Substitutions in an antibody Fv against a DUF1540 domain-containing protein

The target was a DUF1540 domain-containing protein from Actinomycetes: MTDMLEMPRVSECSVTGCGYNHDGCHAFAITVGGSAARCDTFIDTTAKGGLDRVIAQVGACHRTDCTFNSELECGAPAIRVAPGKDIADCMTYEPR

The starting Fv, numbered sequentially along each chain, was: VH: DVQLQESGPSLVKPSQTLSLTCSVTGDSIDDHYWSWIRKFPGNRLEYMGYVYYNGYTYYNPSLKSRISITRDTSKNQYYLDLNSVTTEDTATYYCANYKGDYWGQGTLVTVSA VL: DIVLTQSPATLSVTPGNSVSLSCRASQSIGGMLHWYQQKSHESPRLLIKYTYRLESGIPSRFRGRGRGTRFRLSINSVETEDFGMYFCQQTLVSPQTFGGGTKLEIK

Here is the predicted structure of the unmutated complex.
């Protein structure tokens, strides 16, 4: 059996202004950072992009204060992204 | 320590609007998501929706045409309005933070003629 | 909507014995499953989030496990303070939903 690491998915994103969000986040991966666990992959554009057959995974997380952060990666089962302080924020973020 | 307290009428007539207030003490409602949940007779829980302090809302589609959740950051309060109630809206209403680790004590609202 | 089915509806136990409560989801929810306790005339109390993460102040006799569609809450050596209702909740997608509950009562 080959154990492929599966990164957490963005199970839901309600930031409708993001260019990757059309019936879910279609970026290949996102990075979480910023002062309020911001989705740093957010892009304010009317033209929709991303990959049709992808629901984004969390590729990196800079919030080392999050209980789910391990080695700059997210260990949560999934994350949800919603409008917040930094426009597009991780709702799963949990400070230690 | 954060505390939430629901307030509002305990009896509402059918077709009227059910209006509740959640008062938050011990922390600011800024930078947080705040929820309303209700528990029907028979122990069925329903997630109604949330508001972020900047006014962004999510509503359960089952309630979307009837529900409004608002906030007043200067009073550290957020609110539930449920329009056009029927006896089926009789339930205990709870305010809670989105994460679910702080809940109010709950307030029973009976909808009766 | 994702339906969570809890079983059994009622579970009678003598204090000191161990129990396990079931929550099954109508589709995979990964690990986005949380457990609440609600005693008579009290508000819900979060016990476990994300399947197995014990909330601060919750006794270690509580343990969660599962993944995908099948989840369990275990209580090792039940104490009298543990009697009440237990609900599971999923937060993978909106609307967030709750199970119908399991009543834990003294045998």
């Amino acid at each position: 059996m080959t154990d492929m690491l599966e990164m957490p998915r963005v199970s839901e994103c309600s930031v409708t202004g993001c260019g990757y969000n059309h019936d879910g986040c279609h970026a290949f991966a996102i990075t979480v950072g910023g002062s309020a666990a911001r989705c740093d992959t957010f892009i304010d554009t009317t033209a929709k992009g991303g990959l049709d057959r992808v629901i984004a995974q969390v590729g990196a997380c800079h919030r080392t204060d999050c209980t789910f952060n391990s080695e700059l990666e997210c260990g949560a089962p999934a994350i949800r992204v919603a409008p917040g302080k930094d426009i597009a924020d991780c709702m799963t973020y949990e400070p230690r | 320590d954060v505390q939430l307290q629901e307030s509002g009428p305990s009896l509402v007539k059918p077709s009227q609007t059910l209006s509740l207030t959640c008062s938050v003490t011990g922390d600011s409602i800024d930078d947080h998501y705040w929820s309303w949940i209700r528990k029907f007779p028979g122990n069925r829980l329903e997630y109604m929706g949330y508001v972020y302090y900047n006014g962004y809302t999510y509503y359960n589609p089952s309630l979307k045409s009837r529900i409004s959740i608002t906030r007043d950051t200067s009073k550290n309060q957020y609110y539930l309005d449920l329009n056009s109630v029927t006896t089926e809206d009789t339930a205990t209403y709870y305010c809670a933070n989105y994460k679910g680790d702080y809940w109010g004590q709950g307030t029973l609202v009976t909808v009766s003629a | 909507d994702i339906v969570l089915t809890q079983s059994p509806a009622t579970l009678s136990v003598t204090p000191g014995n161990s129990v396990s409560l079931s929550c099954r989801a109508s589709q995979s929810i990964g690990g986005m499953l949380h457990w609440y306790q609600q005693k008579s005339h009290e508000s819900p109390r979060l016990l476990i989030k994300y399947t197995y993460r014990l909330e601060s102040g919750i006794p270690s006799r509580f343990r969660g496990r599962g993944r995908g569609t099948r989840f369990r809450l275990s209580i090792n050596s039940v104490e009298t303070e543990d009697f009440g209702m237990y609900f599971c909740q999923q937060t993978l997608v909106s609307p967030q939903t709750f199970g119908g509950g399991t009543k834990l009562e003294i045998k």

All structures and outcomes here were computed, and none rests on a binding measurement.

The first mutant combined VH Y52F/Y98F with VL Y50H/S94R. On the target, VH Tyr52 lay against Gly84 and Lys85, VH Tyr98 against Met91, and VL Tyr50 against Phe68, Pro77 and Thr92. VH Tyr98 and VL Ser94 also hydrogen-bonded to target Arg80. In the prediction, the set seemed to diminish affinity sharply. No reliable complex emerged, so no single substitution could be blamed.

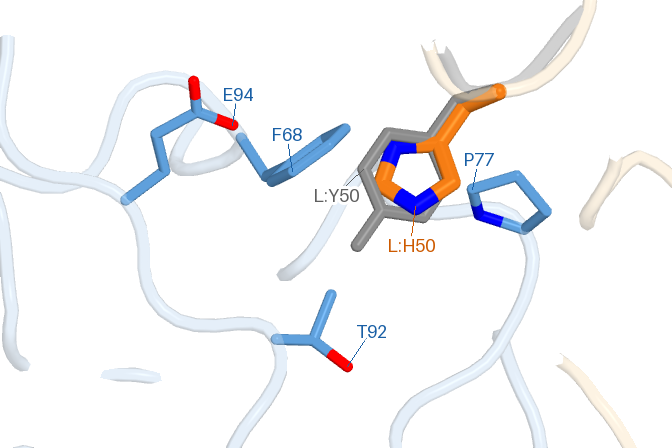
VL Y50H is overlaid on the earlier pose near target Phe68, Pro77 and Thr92, with the old side chain gray, the new one orange and the target blue. These views use one predicted model apiece and draw its polar contacts as dashes; the description keeps to bonds found in a majority of the models.

Next came VH D31T/Y52H/K99N with VL G31K. VH Lys99 hydrogen-bonded to the target backbone from Met91 to Tyr93, while VH Asp31 and VL Gly31 grazed target Lys85 and Pro77, respectively. This variant was predicted to bind much worse and could not be placed with confidence. Asparagine may have been too short to replace the lysine.

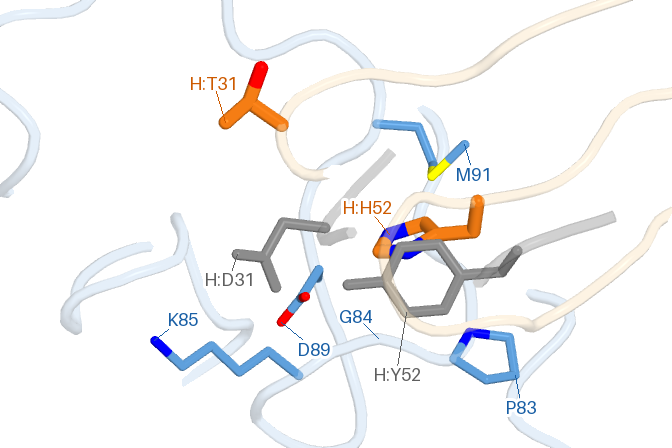
VH D31T/Y52H is shown with target Pro83, Gly84 and Lys85.

VH Y52L/Y98M with VL M32D/Q96N replaced two of the same tyrosines, along with VL Met32, which rested on target Pro77 and Ala78, and VL Gln96, which brushed target Arg80. Versus the starting design, it was predicted to be a far weaker binder. Its pose was uncertain, though a charge against nonpolar residues was one plausible cost.

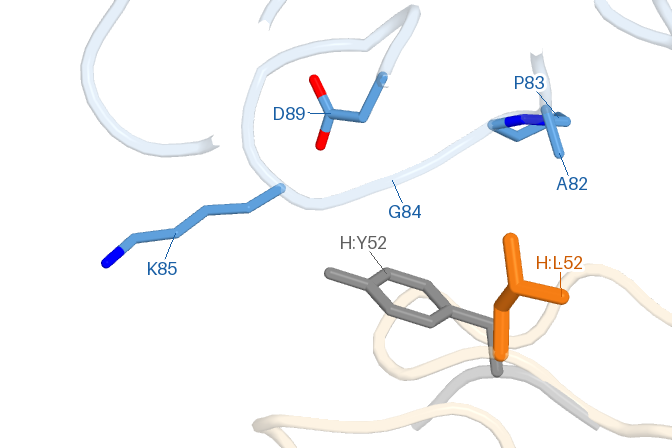
VH Y52L is overlaid on the earlier pose near target Pro83, Gly84 and Lys85.

VH Y98N changed only the CDR-H3 tyrosine that met target Arg80 and Met91. It was computed to be an affinity-reducing change. Asparagine lost the hydrogen bond and hardly reached the methionine, suggesting that polarity could not make up for the ring's length and surface.

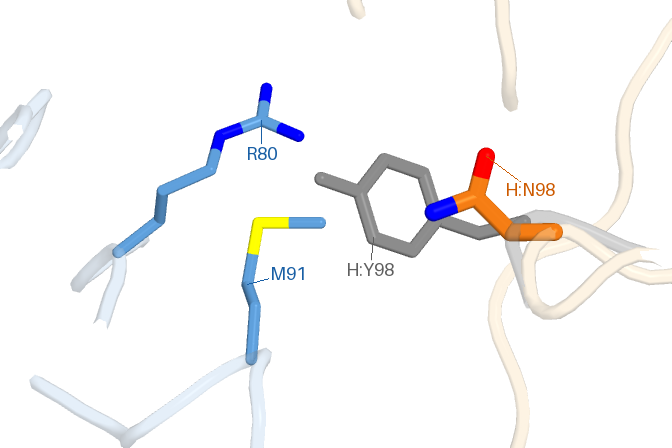
VH Y98N is shown with target Arg80 and Met91.

Another mutant joined VH Y33N/Y52F to VL R53E. VH Tyr33 bonded to the backbone of target Pro83 and covered Met91, while VL Arg53 bonded to target Thr67 and lay on Phe68. The modelled affinity seemed to fall steeply. Without a dependable pose, the effects of shrinking a ring, removing a hydroxyl and reversing a charge were inseparable.

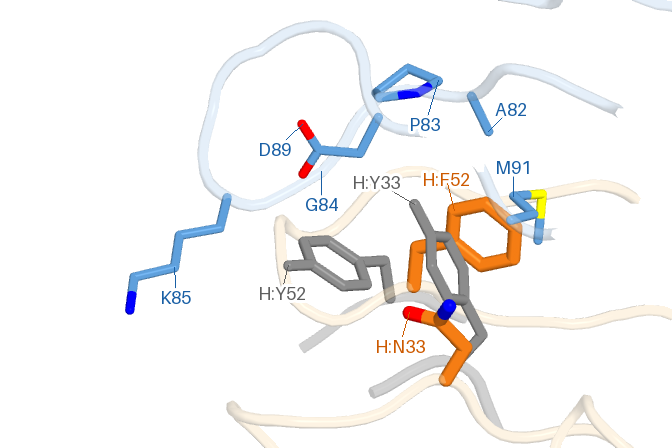
VH Y33N/Y52F is overlaid on the earlier pose near target Pro83, Lys85 and Met91.

VH Y52H with VL R53K/L92R brought in VL Leu92, a CDR-L3 residue that touched target Ser11 and bonded to it through the backbone. The variant was predicted to bind much worse. No clear binding mode remained, leaving the cause open.

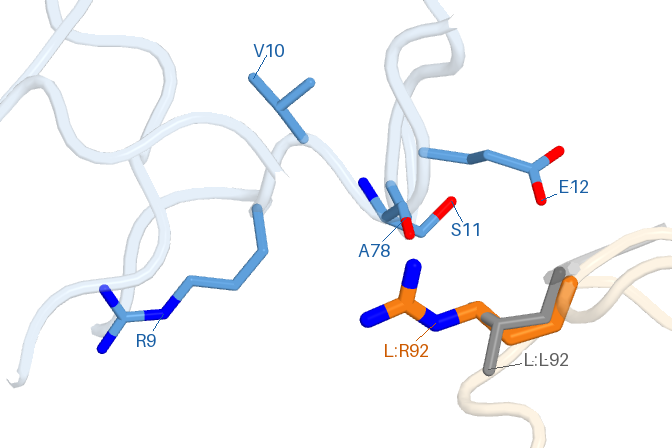
VL L92R is overlaid on the earlier pose near target Arg9, Ser11 and Ala78.

VH Y50Q with VL E55D/L92G altered that leucine again, plus VH Tyr50, which lay on target Met91, and VL Glu55, which had no steady partner. Against the starting design, it was predicted to be far weaker. It had no convincing pose, perhaps because two packing side chains were lost together.

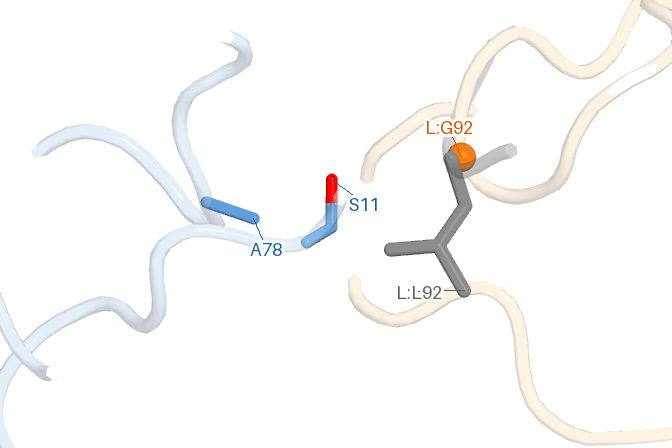
VL L92G is overlaid on the earlier pose near target Ser11 and Ala78.

VH D101E was then paired with VL T91V/L92F. VH Asp101 made no lasting contact, while the backbones of VL Thr91 and Leu92 bonded to target Arg80 and Ser11. The combination was computed to enhance affinity and became the best design so far. Both backbone bonds survived, although VH Glu101 approached the like-charged target Glu94 and VH Lys99 lost bonds to target Met91 and Thr92. The larger VL Phe92 may have packed better, but the contacts did not explain the gain.

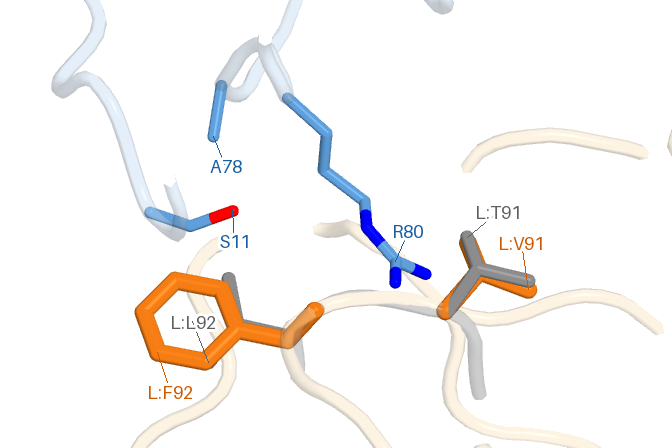
VL T91V/L92F is shown with target Ser11, Ala78 and Arg80.

On this new background, VL G31M added a side chain where glycine had skimmed target Pro77. Predicted affinity dropped sharply, and the complex no longer had a reliable pose. Lysine here had accompanied a similar result, so there was probably little room for a long side chain.

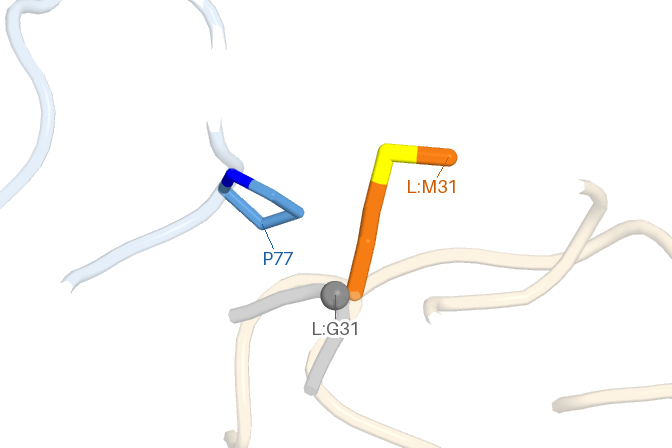
VL G31M is shown with target Pro77.

VH D31G removed a CDR-H1 aspartate that by now formed a salt bridge with target Lys85. The variant was expected to bind worse. Glycine made no steady contact, and losing that hold on the lysine was the likely cost.

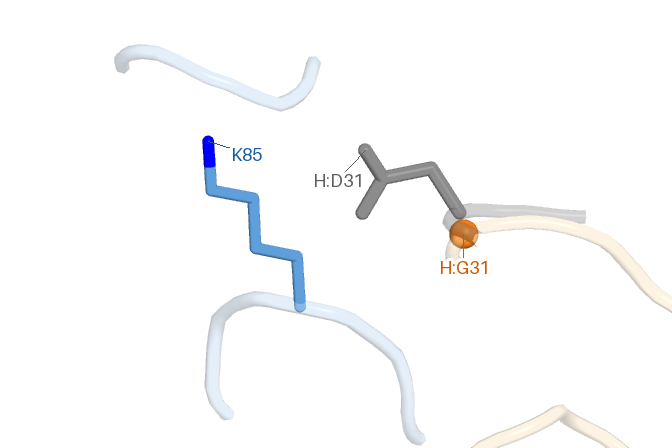
VH D31G is shown with target Lys85.

VH N54K/Y98F came with the reversion VL V91T. VH Asn54 grazed target Gly84, VH Tyr98 met target Arg80 and Met91, and the VL Val91 backbone bonded to that arginine. Versus the best design so far, this was predicted to be the weaker binder. VL Thr91 kept the backbone bond, but VH Lys54 found no partner and VH Phe98 retained only its packing. VH Tyr33, Tyr52 and Tyr56 also lost hydrogen bonds, so the missing hydroxyl was only one possible cause.

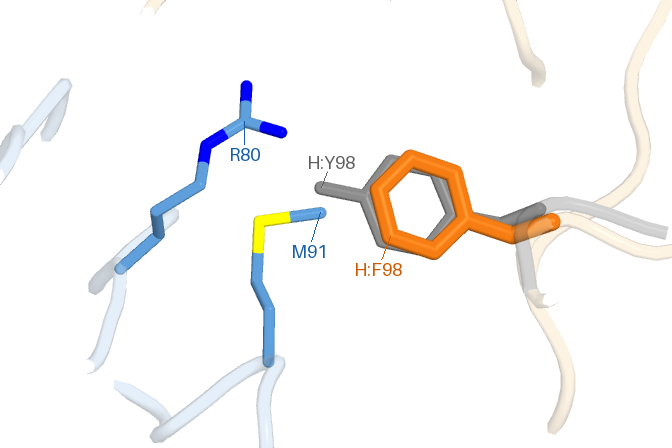
VH Y98F is shown with target Arg80 and Met91.

VH Y33H/Y52R with VL R53I/F92V replaced the tyrosines along target Pro83 to Lys85, an arginine now paired with target Glu94, and the ring on target Ser11. It was computed to be a strongly affinity-reducing change. No trustworthy pose was found, possibly because so many contacts changed at once.

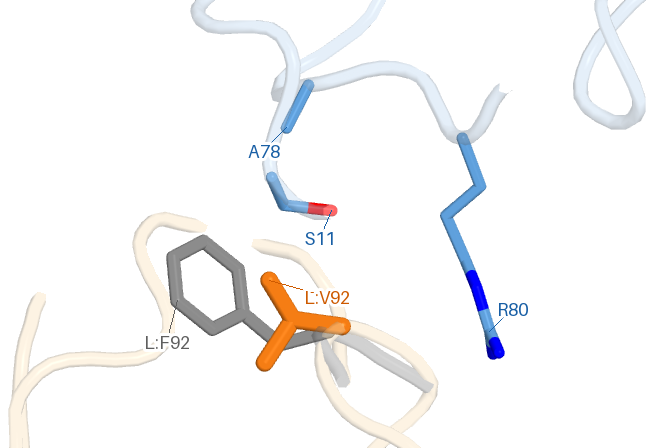
VL F92V is overlaid on the earlier pose near target Ser11, Ala78 and Arg80.

VL G30D changed a CDR-L1 glycine with no steady target contact. It seemed to enhance affinity in the prediction and was carried forward. The aspartate formed a salt bridge with target Arg9, and this added charge pair probably accounted for the gain.

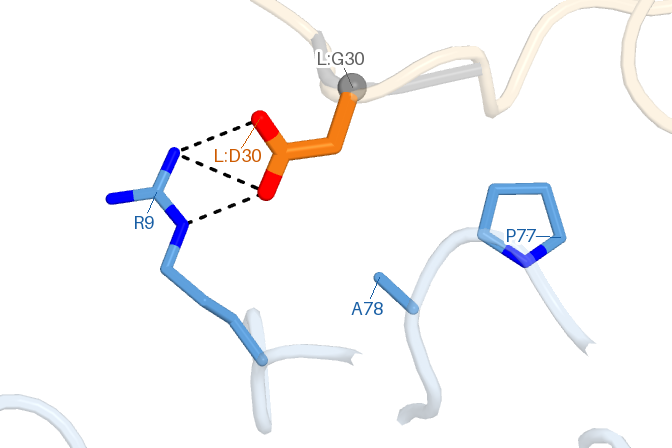
VL G30D is shown with target Arg9, Pro77 and Ala78.

VH D31N/Y50R was combined with VL Y52N/Q96L. Beforehand, VH Asp31 paired with target Lys85, VH Tyr50 lay on target Met91, VL Gln96 brushed target Arg80, and VL Tyr52 had no partner. The variant was predicted to bind better and became the best design so far. VH Arg50 formed a salt bridge with target Glu12, despite nearing Arg80. VL Leu96 packed against that arginine, VH Asn31 rested on target Lys85, and VL Asn52 stayed out of contact. VH His32 gained a backbone bond to target Gly84, while VH Tyr33 and Tyr52 lost theirs to the same loop. The benefit may have come from this wider rearrangement.

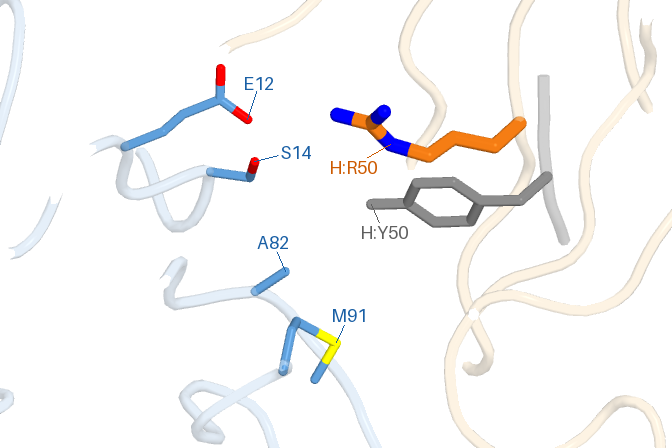
VH Y50R is shown with target Glu12, Ser14 and Met91.

VL E55Q neutralized a CDR-L2 residue with no steady contact. Versus the best design so far, it was predicted to be about as good and was not kept. Glutamine also stayed clear of the target, which probably explained the indifference.

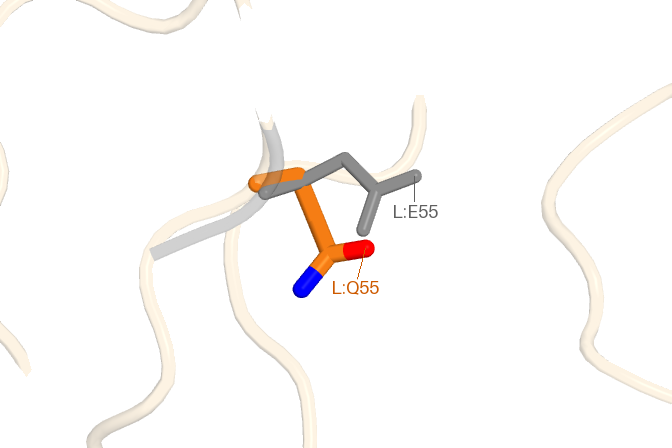
VL E55Q is shown with no target residue close enough to draw.

VH R50Y/G55D with VL T51A reverted the arginine paired with target Glu12 and changed two noncontacting residues. It was computed to be roughly affinity-neutral and was set aside. VH Tyr50 returned to target Met91, and VH Tyr33 regained its bond to target Pro83 as VH His32 released target Gly84. The two arrangements appeared comparable, suggesting that the salt bridge was dispensable.

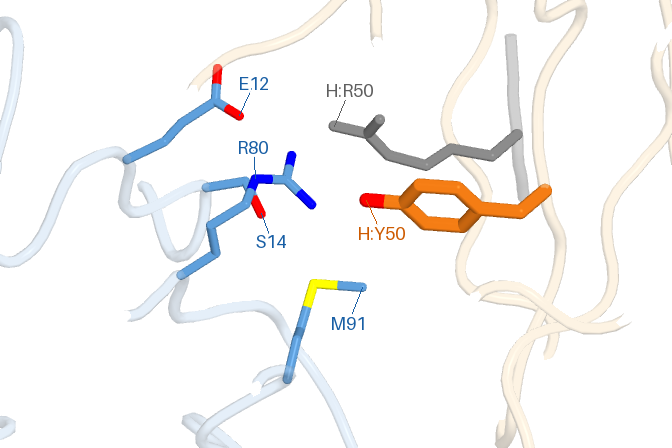
VH R50Y is shown with target Glu12, Arg80 and Met91.

VH Y52M replaced a CDR-H2 tyrosine that now bonded to target Ser14 and covered Ala82 and Pro83. It seemed to diminish the predicted affinity. Methionine lost the bond and only grazed the other two residues, while VH Asn31 and His32 gave up contacts nearby. The ring and its hydroxyl probably helped seat both loops.

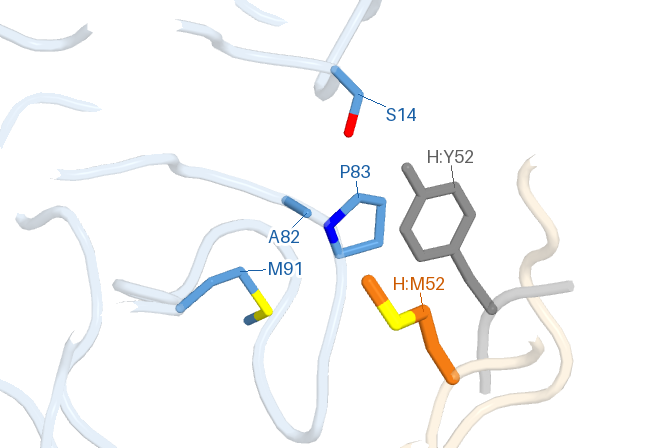
VH Y52M is shown with target Ser14, Ala82 and Pro83.

The best design overall carried VH D31N/Y50R/D101E and VL G30D/Y52N/T91V/L92F/Q96L, and was predicted to bind far better than the start: VH: DVQLQESGPSLVKPSQTLSLTCSVTGDSIDNHYWSWIRKFPGNRLEYMGRVYYNGYTYYNPSLKSRISITRDTSKNQYYLDLNSVTTEDTATYYCANYKGEYWGQGTLVTVSA VL: DIVLTQSPATLSVTPGNSVSLSCRASQSIDGMLHWYQQKSHESPRLLIKYTNRLESGIPSRFRGRGRGTRFRLSINSVETEDFGMYFCQQVFVSPLTFGGGTKLEIK

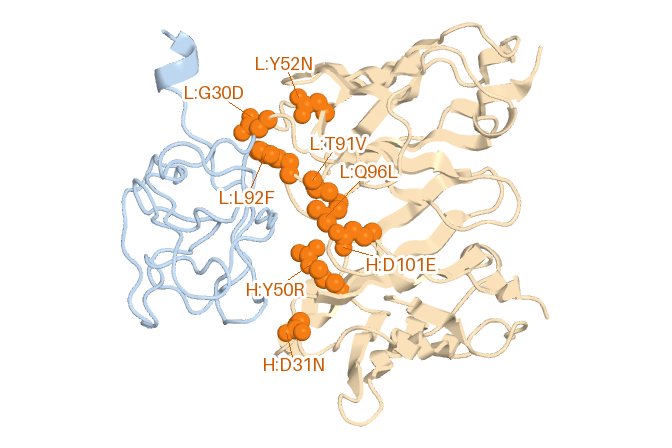
The final complex is shown with the target pale blue, the binder pale orange and the substituted side chains as orange spheres.

Taken together, the predictions favored aromatic cover for the target's loops: tyrosines at VH 33 and 98 on Met91, at VH 52 and 53 around Pro83, and at VL 50 on Phe68 and Pro77. The support was most direct for VH 52 and 98, which were changed singly. The favored design also set nonpolar VL Met32, Phe92 and Leu96 against target Ala78, Ser11 and Arg80, respectively, with VL Ser94 bonding to target Glu12.

Among charges, the predictions favored aspartate at VL 30 for target Arg9, and retained VH Lys99 and VL Lys49 beside target Glu94. VH 50 accommodated arginine or tyrosine, and VH 31 aspartate or asparagine. They argued against a long side chain at VL 31, glycine at VH 31, and replacing several contacting tyrosines at once.